# Fitting a nanobody to the O-methyltransferase MdmC

Exposed leucines and prolines offer a binder something greasy to grip, but polar neighbors make them awkward to cover: a buried amide or charge needs a partner to replace the water it loses. A largely helical site on MdmC, an O-methyltransferase from leotiomyceta, posed this problem for a nanobody. Every structure and binding effect described here was predicted by computation, not measured.

Target sequence: MAPKSPPTITASPRVISLLDKLHSQSQAQESTLSMYTFWIVYLLKSFFFGNFWSKKNDDYMRDKFIALEREKCEFIYLLARTIGARYIVEAGTSFGVSTTYLALAAGQNAHTQSARLEAKVIATEKEASKAAKARENWRIAGQEVEPWIKLLEGDLLETLPNELNNMDSIDMLLLDIWTPLALPTLQLLKPKLRPGAIVITDLTQIARGLYKELLDYIHDPKNGFRTMTTPFSGGLEMTVYLPEC

Starting nanobody: EVQLLESGGGEVQPGGSLRLSCAASGFTISDYFMSWYRQAPGKQREWVSTIFLGGFTSYAESVKGRFTISRDNAKNTLYLQMSSLRAEDTAVYYCATPGDPPGPNLPPNRGLYWGQGTLVTVKP

This is the structural model for those sequences.
């Protein structure tokens, strides 16, 4: 019998079991006929018109329980642990899967780095039903996760400006939202990014046409970013804020 | 030196209109997002509207459909067109730009740069 691989993350069996369940639910939704049809149409459009991720593609995906893939979540967890991230913003929380990884990392970093046990993951979600599910998932995850999360429900372009004066320095930003909101969100939060902060954006290769303004912004050296697309499915953009003195 | 100078405030009847202006100097407004905030007597300063690079705009729910943010890059000036004004809109209105001085090379300063404000009074 082949040995089981050890988990990539450090967490209690309660949190690991929850994440296994949530990733399984997301994979099950990806296996539906509707989802297969969606991807077939996308591939046909891409064959005839090049990479063609549109607003319709974003609209279809908006109401689906599609978590960030486990591999991406584990990478983000390890990255948060590596940079000692304690203050994290997640734009686009959905059902709270990636938030769980971020909060786990932030809480663990607080225990090793902060005499005051200070960490916070600011999560955002517009859809009330998704927000309710996320809160339920975090409650099930328990003390390793739930105390570190502040969820802002509503339009993030409204909720984040009012939150800015309460934010400390941001160590990490995850952009996993409707693609036209990515650059505005980064712009709002940029004044709070510490030097060395990491911005992660999902699907930057597959949806590169919709991300054009974001990509132009993070590639312009005047804005202080260095960036690369990592080879995860659809492209996972790793952007570092490196302003010069 | 970065400066933001608001103007266009005044007294107006309910249902009336005003256009606020914010003249910027020391930086190019088209390079940054620009915002309007307001502070009513005895209340915390609250966000009103933002215009982003590329022209995307956003509004607080309380002003959607009544206020329009815009800018004139040639004049380096931000505007807020207010219509259908209500008593609840009475406040000092501030324009704001990102908290660090505009530029890629400074550490974050944890806030926004503010103008002096212009008073808008909507008479009962």
């Amino acid at each position: 019998m082949a040995p089981k691989s050890p988990p990539t993350i450090t967490a209690s069996p309660r949190v690991i079991s929850l994440l296994d369940k949530l990733h399984s639910q997301s994979q099950a939704q990806e296996s539906t006929l509707s989802m297969y049809t969606f991807w077939i149409v996308y591939l046909l459009k891409s064959f005839f018109f090049g990479n063609f991720w549109s607003k319709k593609n974003d609209d279809y995906m908006r109401d689906k329980f599609i978590a960030l893939e486990r591999e991406k979540c584990e990478f983000i967890y390890l990255l948060a642990r590596t940079i000692g991230a304690r203050y994290i913003v997640e734009a686009g929380t959905s059902f709270g899967v990636s938030t769980t990884y971020l909060a786990l990392a932030a809480g663990q970093n607080a225990h090793t780095q902060s005499a005051r046990l200070e960490a916070k993951v600011i999560a955002t979600e517009k859809e009330a039903s998704k927000a309710a599910k996320a809160r339920e998932n975090w409650r099930i995850a328990g003390q390793e996760v739930e105390p570190w999360i502040k969820l802002l429900e509503g339009d993030l372009l409204e909720t984040l400006p009012n939150e800015l004066n309460n934010m400390d320095s941001i160590d990490m930003l995850l952009l996993d939202i409707w693609t036209p909101l990515a650059l505005p969100t980064l712009q709002l939060l940029k004044p709070k990014l510490r030097p060395g902060a990491i911005v992660i954006t999902d699907l930057t290769q597959i949806a590169r046409g919709l991300y054009k303004e974001l990509l132009d912004y993070i590639h312009d050296p005047k804005n202080g970013f260095r960036t690369m697309t990592t080879p995860f499915s659809g492209g996972l953009e790793m952007t570092v804020y490196l302003p010069e003195c | 030196e970065v400066q933001l100078l608001e103007s266009g405030g005044g007294e107006v009847q309910p249902g009336g209109s005003l256009r606020l202006s914010c003249a910027a100097s020391g930086f190019t407004i088209s390079d940054y997002f620009m915002s309007w905030y307001r502070q009513a007597p005895g209340k915390q300063r609250e966000w009103v509207s933002t215009i982003f690079l590329g022209g995307f705009t956003s509004y607080a729910e309380s002003v959607k459909g009544r206020f329009t943010i815009s800018r004139d890059n040639a004049k380096n000036t931000l505007y807020l067109q207010m219509s259908s004004l209500r008593a609840e809109d009475t406040a000092v209105y501030y324009c704001a730009t990102p908290g660090d001085p505009p530029g890629p090379n400074l550490p974050p300063n944890r806030g926004l740069y503010w103008g002096q404000g212009t008073l808008v009074t909507v008479k009962p």

Numbering runs sequentially along each chain, and every residue mentioned from 155 upward belongs to the target. Each mutant was built from and compared with the parent sequence, meaning the best design up to that point.

1. With valine in place of Phe33, aspartate in place of Ser58, glycine in place of Pro104 and proline in place of Leu106, predicted binding was reduced. Phe33, in CDR1, had rested against the target's Gln187, Leu188 and Pro191, and Ser58, in CDR2, against Leu157. The mutant could not be placed reliably, and no single substitution could be blamed.

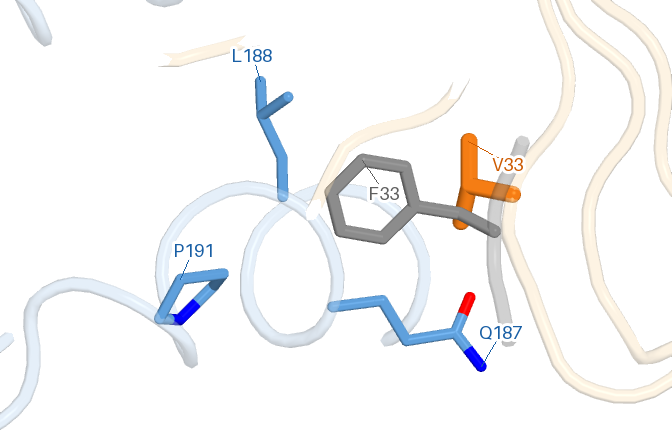
Valine in place of Phe33 near target Gln187, Leu188 and Pro191, with the old side chain gray, the new one orange and target residues blue. The close-ups each come from a single predicted structure, whose polar contacts are dashed; the description keeps to bonds found in a majority of the models.

2. Serine in place of Gly111 greatly improved predicted target engagement. This CDR3 glycine had only grazed Pro191 and Lys192, and serine made no lasting contact. Nearby, however, the binder's Asn109 gained a hydrogen bond to Lys192, while Arg110 gained packing and a backbone-to-backbone hydrogen bond with Pro191. Serine, being less flexible, may have steadied the loop in this setting. This mutant became the parent sequence.

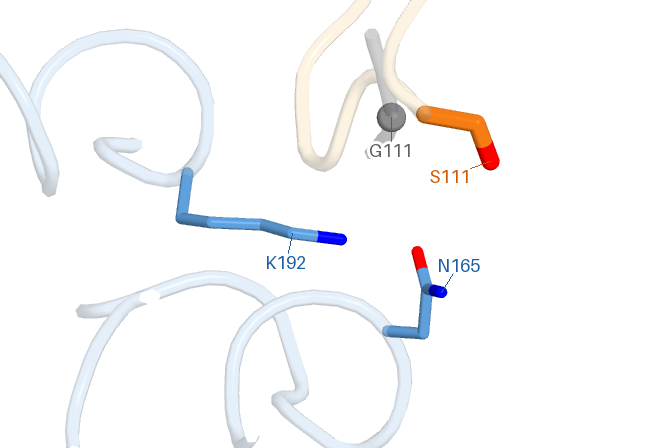
Serine in place of Gly111, with target Asn165 and Lys192.

3. Valine in place of Phe33, on its own, was a large loss for predicted binding. No dependable binding arrangement emerged. The ring had spanned Gln187, Leu188 and Pro191, and this parent apparently had nothing to compensate for a smaller side chain.

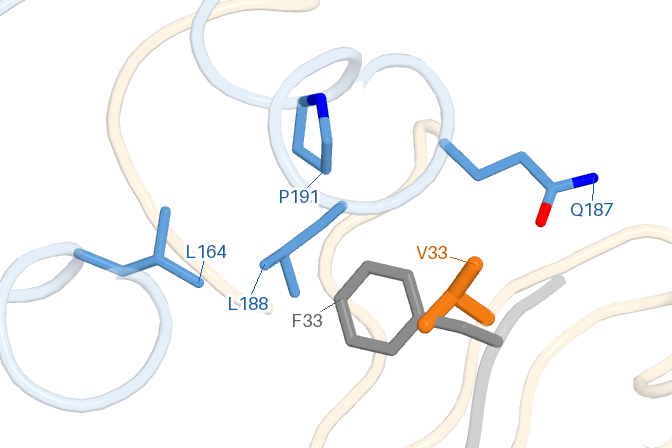
Valine in place of Phe33, with target Leu164, Gln187, Leu188 and Pro191.

4. When valine in place of Phe33, threonine in place of Leu53, phenylalanine in place of Ser58 and isoleucine in place of Leu106 were modeled, the complex was strongly destabilized. Besides the Phe33 contacts, this put at risk the packing of CDR2's Leu53 against Gln187 and Tyr217. The new geometry was uncertain, and the valine alone might have explained the loss.

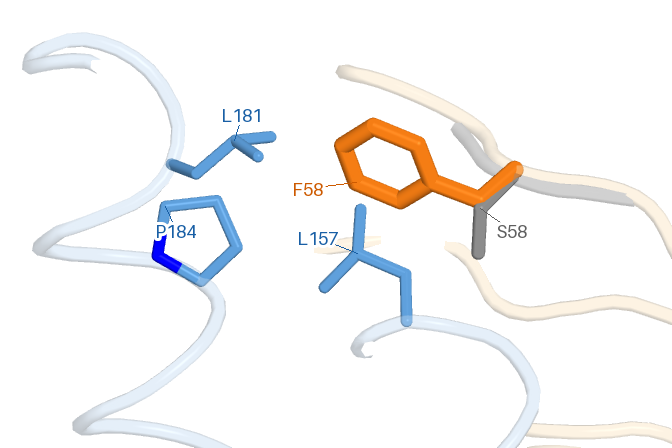
Phenylalanine in place of Ser58, overlaid on the parent's pose, with target Leu157, Leu181 and Pro184.

5. When introduced together, valine in place of Phe33, tyrosine in place of Ser58, and glycines in place of Pro104 and Ser111 improved predicted binding. Where Ser58 had met only Leu157, tyrosine lay against both Leu157 and Asp155 and hydrogen-bonded to the latter. Val33 retained Gln187 and Leu188 but not Pro191. The nanobody shifted, bringing its Pro98 and Leu112 onto Leu164 while giving up the hydrogen bonds gained in mutant 2. Tyrosine plausibly offset the smaller valine, although the combination did not isolate its role. All four substitutions were carried forward.

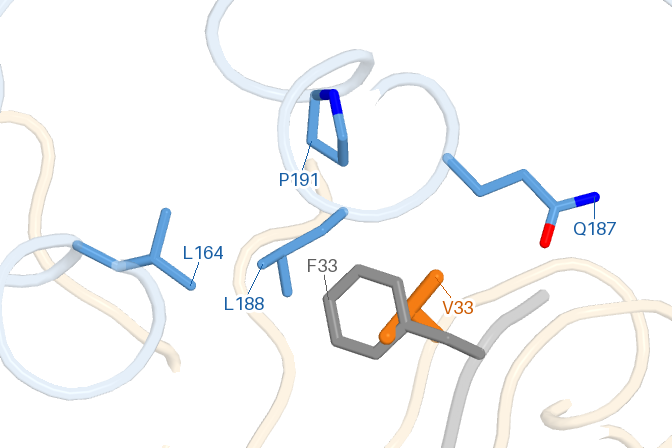
Valine in place of Phe33, beside target Leu164, Gln187, Leu188 and Pro191.

6. With proline in place of Val33, threonine in place of Phe52, tyrosine in place of Leu53 and tryptophan in place of Phe56, the complex showed severely impaired predicted binding. The three CDR2 residues had together covered Leu157, Pro184 and Gln187. Reshaping them while constraining the CDR1 backbone may have spoiled the fit, but no trustworthy structure showed how.

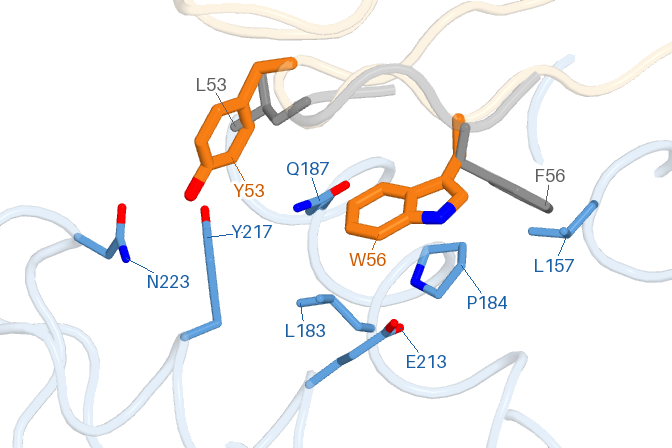
Tryptophan in place of Phe56 and tyrosine in place of Leu53, overlaid on the parent's pose, with target residues including Leu157, Pro184, Gln187 and Tyr217.

7. With tyrosine in place of Pro98, proline in place of Asp100, alanine in place of Asn109 and lysine in place of Arg110, expected binding was sharply reduced. Pro98 had packed against Leu164 and Pro191, and Arg110 had hydrogen-bonded to the Pro191 backbone and to Lys192. The other two had made little contact. The mutant's position was unresolved, leaving these CDR3 substitutions impossible to disentangle.

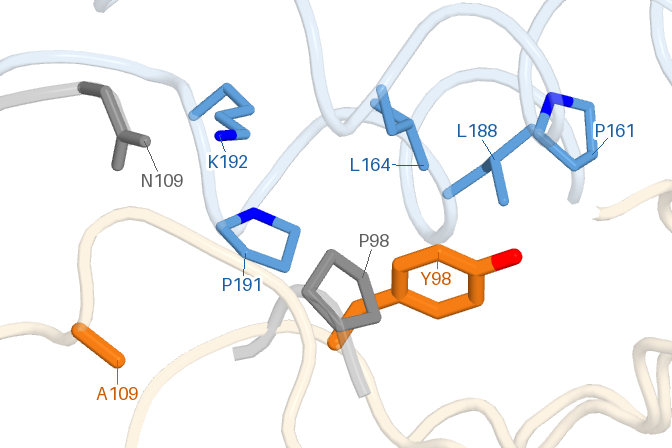
Tyrosine in place of Pro98 and alanine in place of Asn109, with target residues including Leu164, Pro191 and Lys192.

8. Isoleucine in place of Tyr58 left predicted target engagement far below the parent's. Isoleucine is hydrophobic but lacks both the ring that had covered Asp155 and Leu157 and a hydroxyl for hydrogen bonding, which may explain why no convincing complex emerged.

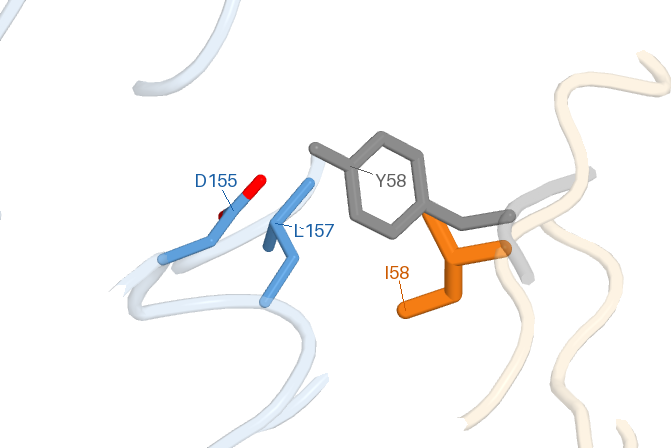
Isoleucine in place of Tyr58, with target Asp155 and Leu157.

9. Asparagine in place of Tyr58 was a heavy loss for computed binding. Although capable of hydrogen bonding, it merely brushed Asp155, Leu157 and Glu158. Polarity seemed insufficient without tyrosine's reach and broad face.

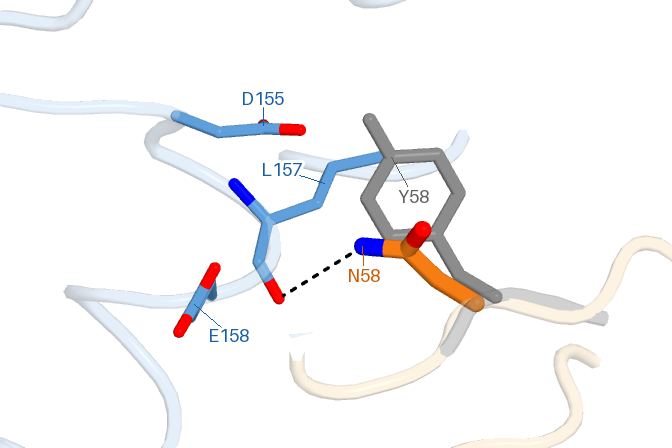
Asparagine in place of Tyr58, with target Asp155, Leu157 and Glu158.

10. When glutamine in place of Phe52 was modeled, the complex was greatly destabilized. The phenyl ring had sat against Pro184, a favorable kind of nonpolar pairing. An amide probably suited that surface poorly, though its placement remained uncertain.

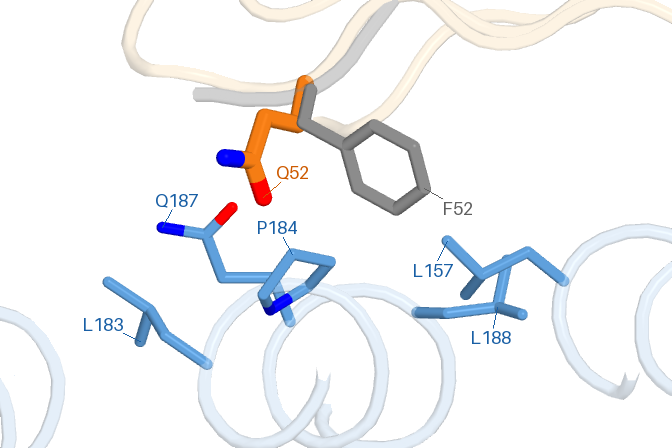
Glutamine in place of Phe52, overlaid on the parent's pose, with target residues including Pro184 and Leu188.

11. When introduced alone, tyrosine in place of Pro98 improved predicted binding. It kept proline's contacts with Leu164 and Pro191 and added Leu188, suggesting that the larger ring filled this hydrophobic patch better. Meanwhile, the binder's Val33 lost touch with Leu188, and Leu112 lost a backbone hydrogen bond to Asn165. The result implicated the accompanying substitutions in mutant 7, and Tyr98 joined the parent sequence.

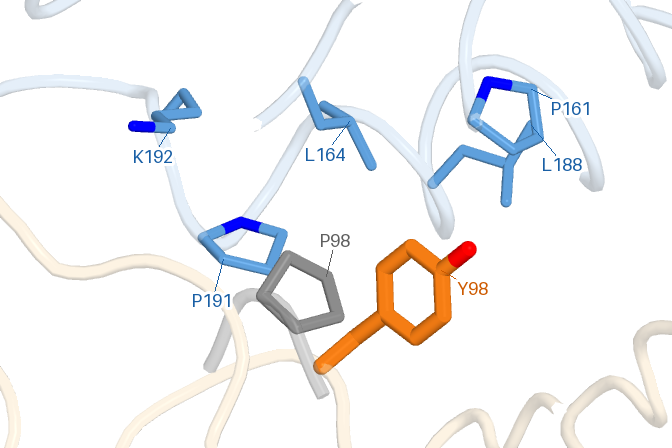
Tyrosine in place of Pro98, with target residues including Leu164, Leu188 and Pro191.

12. Following the introduction of glutamate in place of Val33, tyrosine in place of Phe56, glutamine in place of Tyr98 and aspartate in place of Arg110, predicted binding was much weaker. No clear orientation emerged. Removing the ring from Leu164, Leu188 and Pro191 while adding negative charges near that greasy patch was a plausible cause.

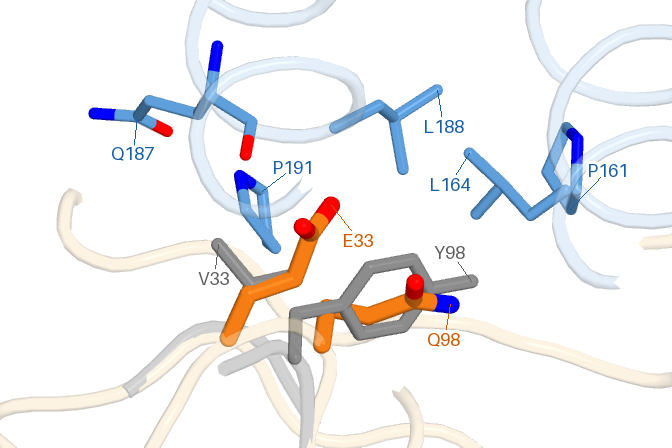
Glutamine in place of Tyr98 and glutamate in place of Val33, overlaid on the parent's pose, with target residues including Leu164, Gln187 and Leu188.

13. With isoleucine in place of Phe52, expected binding was greatly reduced. Phe52 had bridged Pro184 and Leu188 in this parent, and the mutant found no reliable fit. Since glutamine had also fared badly, the ring's size and flatness probably mattered beyond hydrophobicity alone.

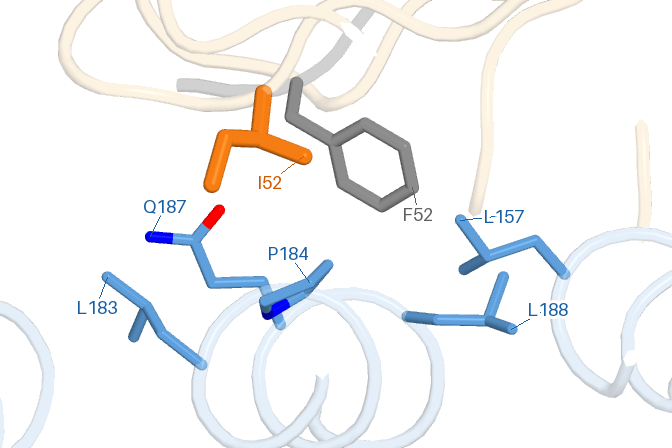
Isoleucine in place of Phe52, with target residues including Pro184 and Leu188.

14. Serine in place of Val33, glutamate in place of Phe56, phenylalanine in place of Tyr58 and leucine in place of Tyr98 steeply lowered predicted target engagement. The nanobody sat differently: Phe58 met Trp178 instead of Asp155 and Leu157, while Leu98 moved to Pro184, which Ser33 only skimmed. Glu56 kept none of phenylalanine's packing against Leu157 and Pro184. The rearrangement could not be traced to one substitution.

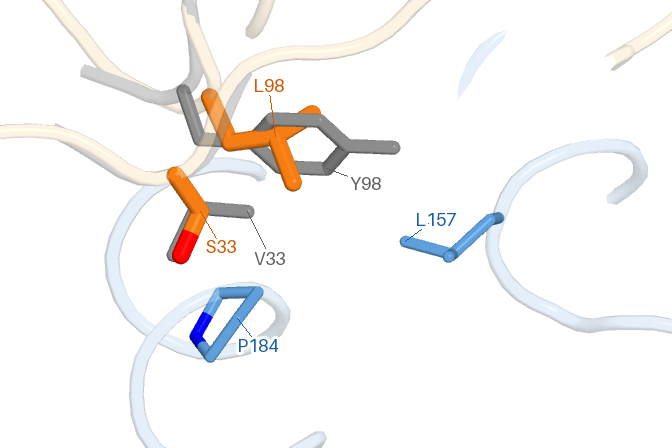
Leucine in place of Tyr98 and serine in place of Val33, with the parent overlaid on the new pose beside target Leu157 and Pro184.

Mutant 11 was the best overall, with a confidently modeled interface and far better predicted binding than the start. It differed from the starting nanobody by carrying Val33, Tyr58, Tyr98 and Gly104.

Final sequence: EVQLLESGGGEVQPGGSLRLSCAASGFTISDYVMSWYRQAPGKQREWVSTIFLGGFTYYAESVKGRFTISRDNAKNTLYLQMSSLRAEDTAVYYCATYGDPPGGNLPPNRGLYWGQGTLVTVKP

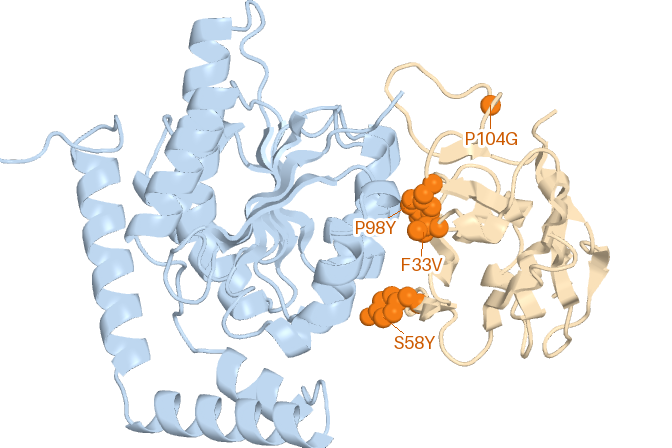
The final complex, with the target pale blue, the binder pale orange and side chains that differ from the start as orange spheres.

The predictions favored aromatic rings over this target's leucines and prolines: the binder's Phe52 on Pro184 and Leu188, Tyr98 across Leu164, Leu188 and Pro191, and Tyr58 on Leu157 with a hydrogen bond to Asp155. Phe56, Leu53, the backbone of Arg110 and the framework's Tyr37 and Trp47 added contacts, though none was tested alone. Valine at position 33 was tolerated only alongside the substitutions that included Tyr58. The predictions disfavored trading the rings at 52 or 58 for smaller aliphatic or amide side chains and, less conclusively, placing acidic residues against the hydrophobic patch.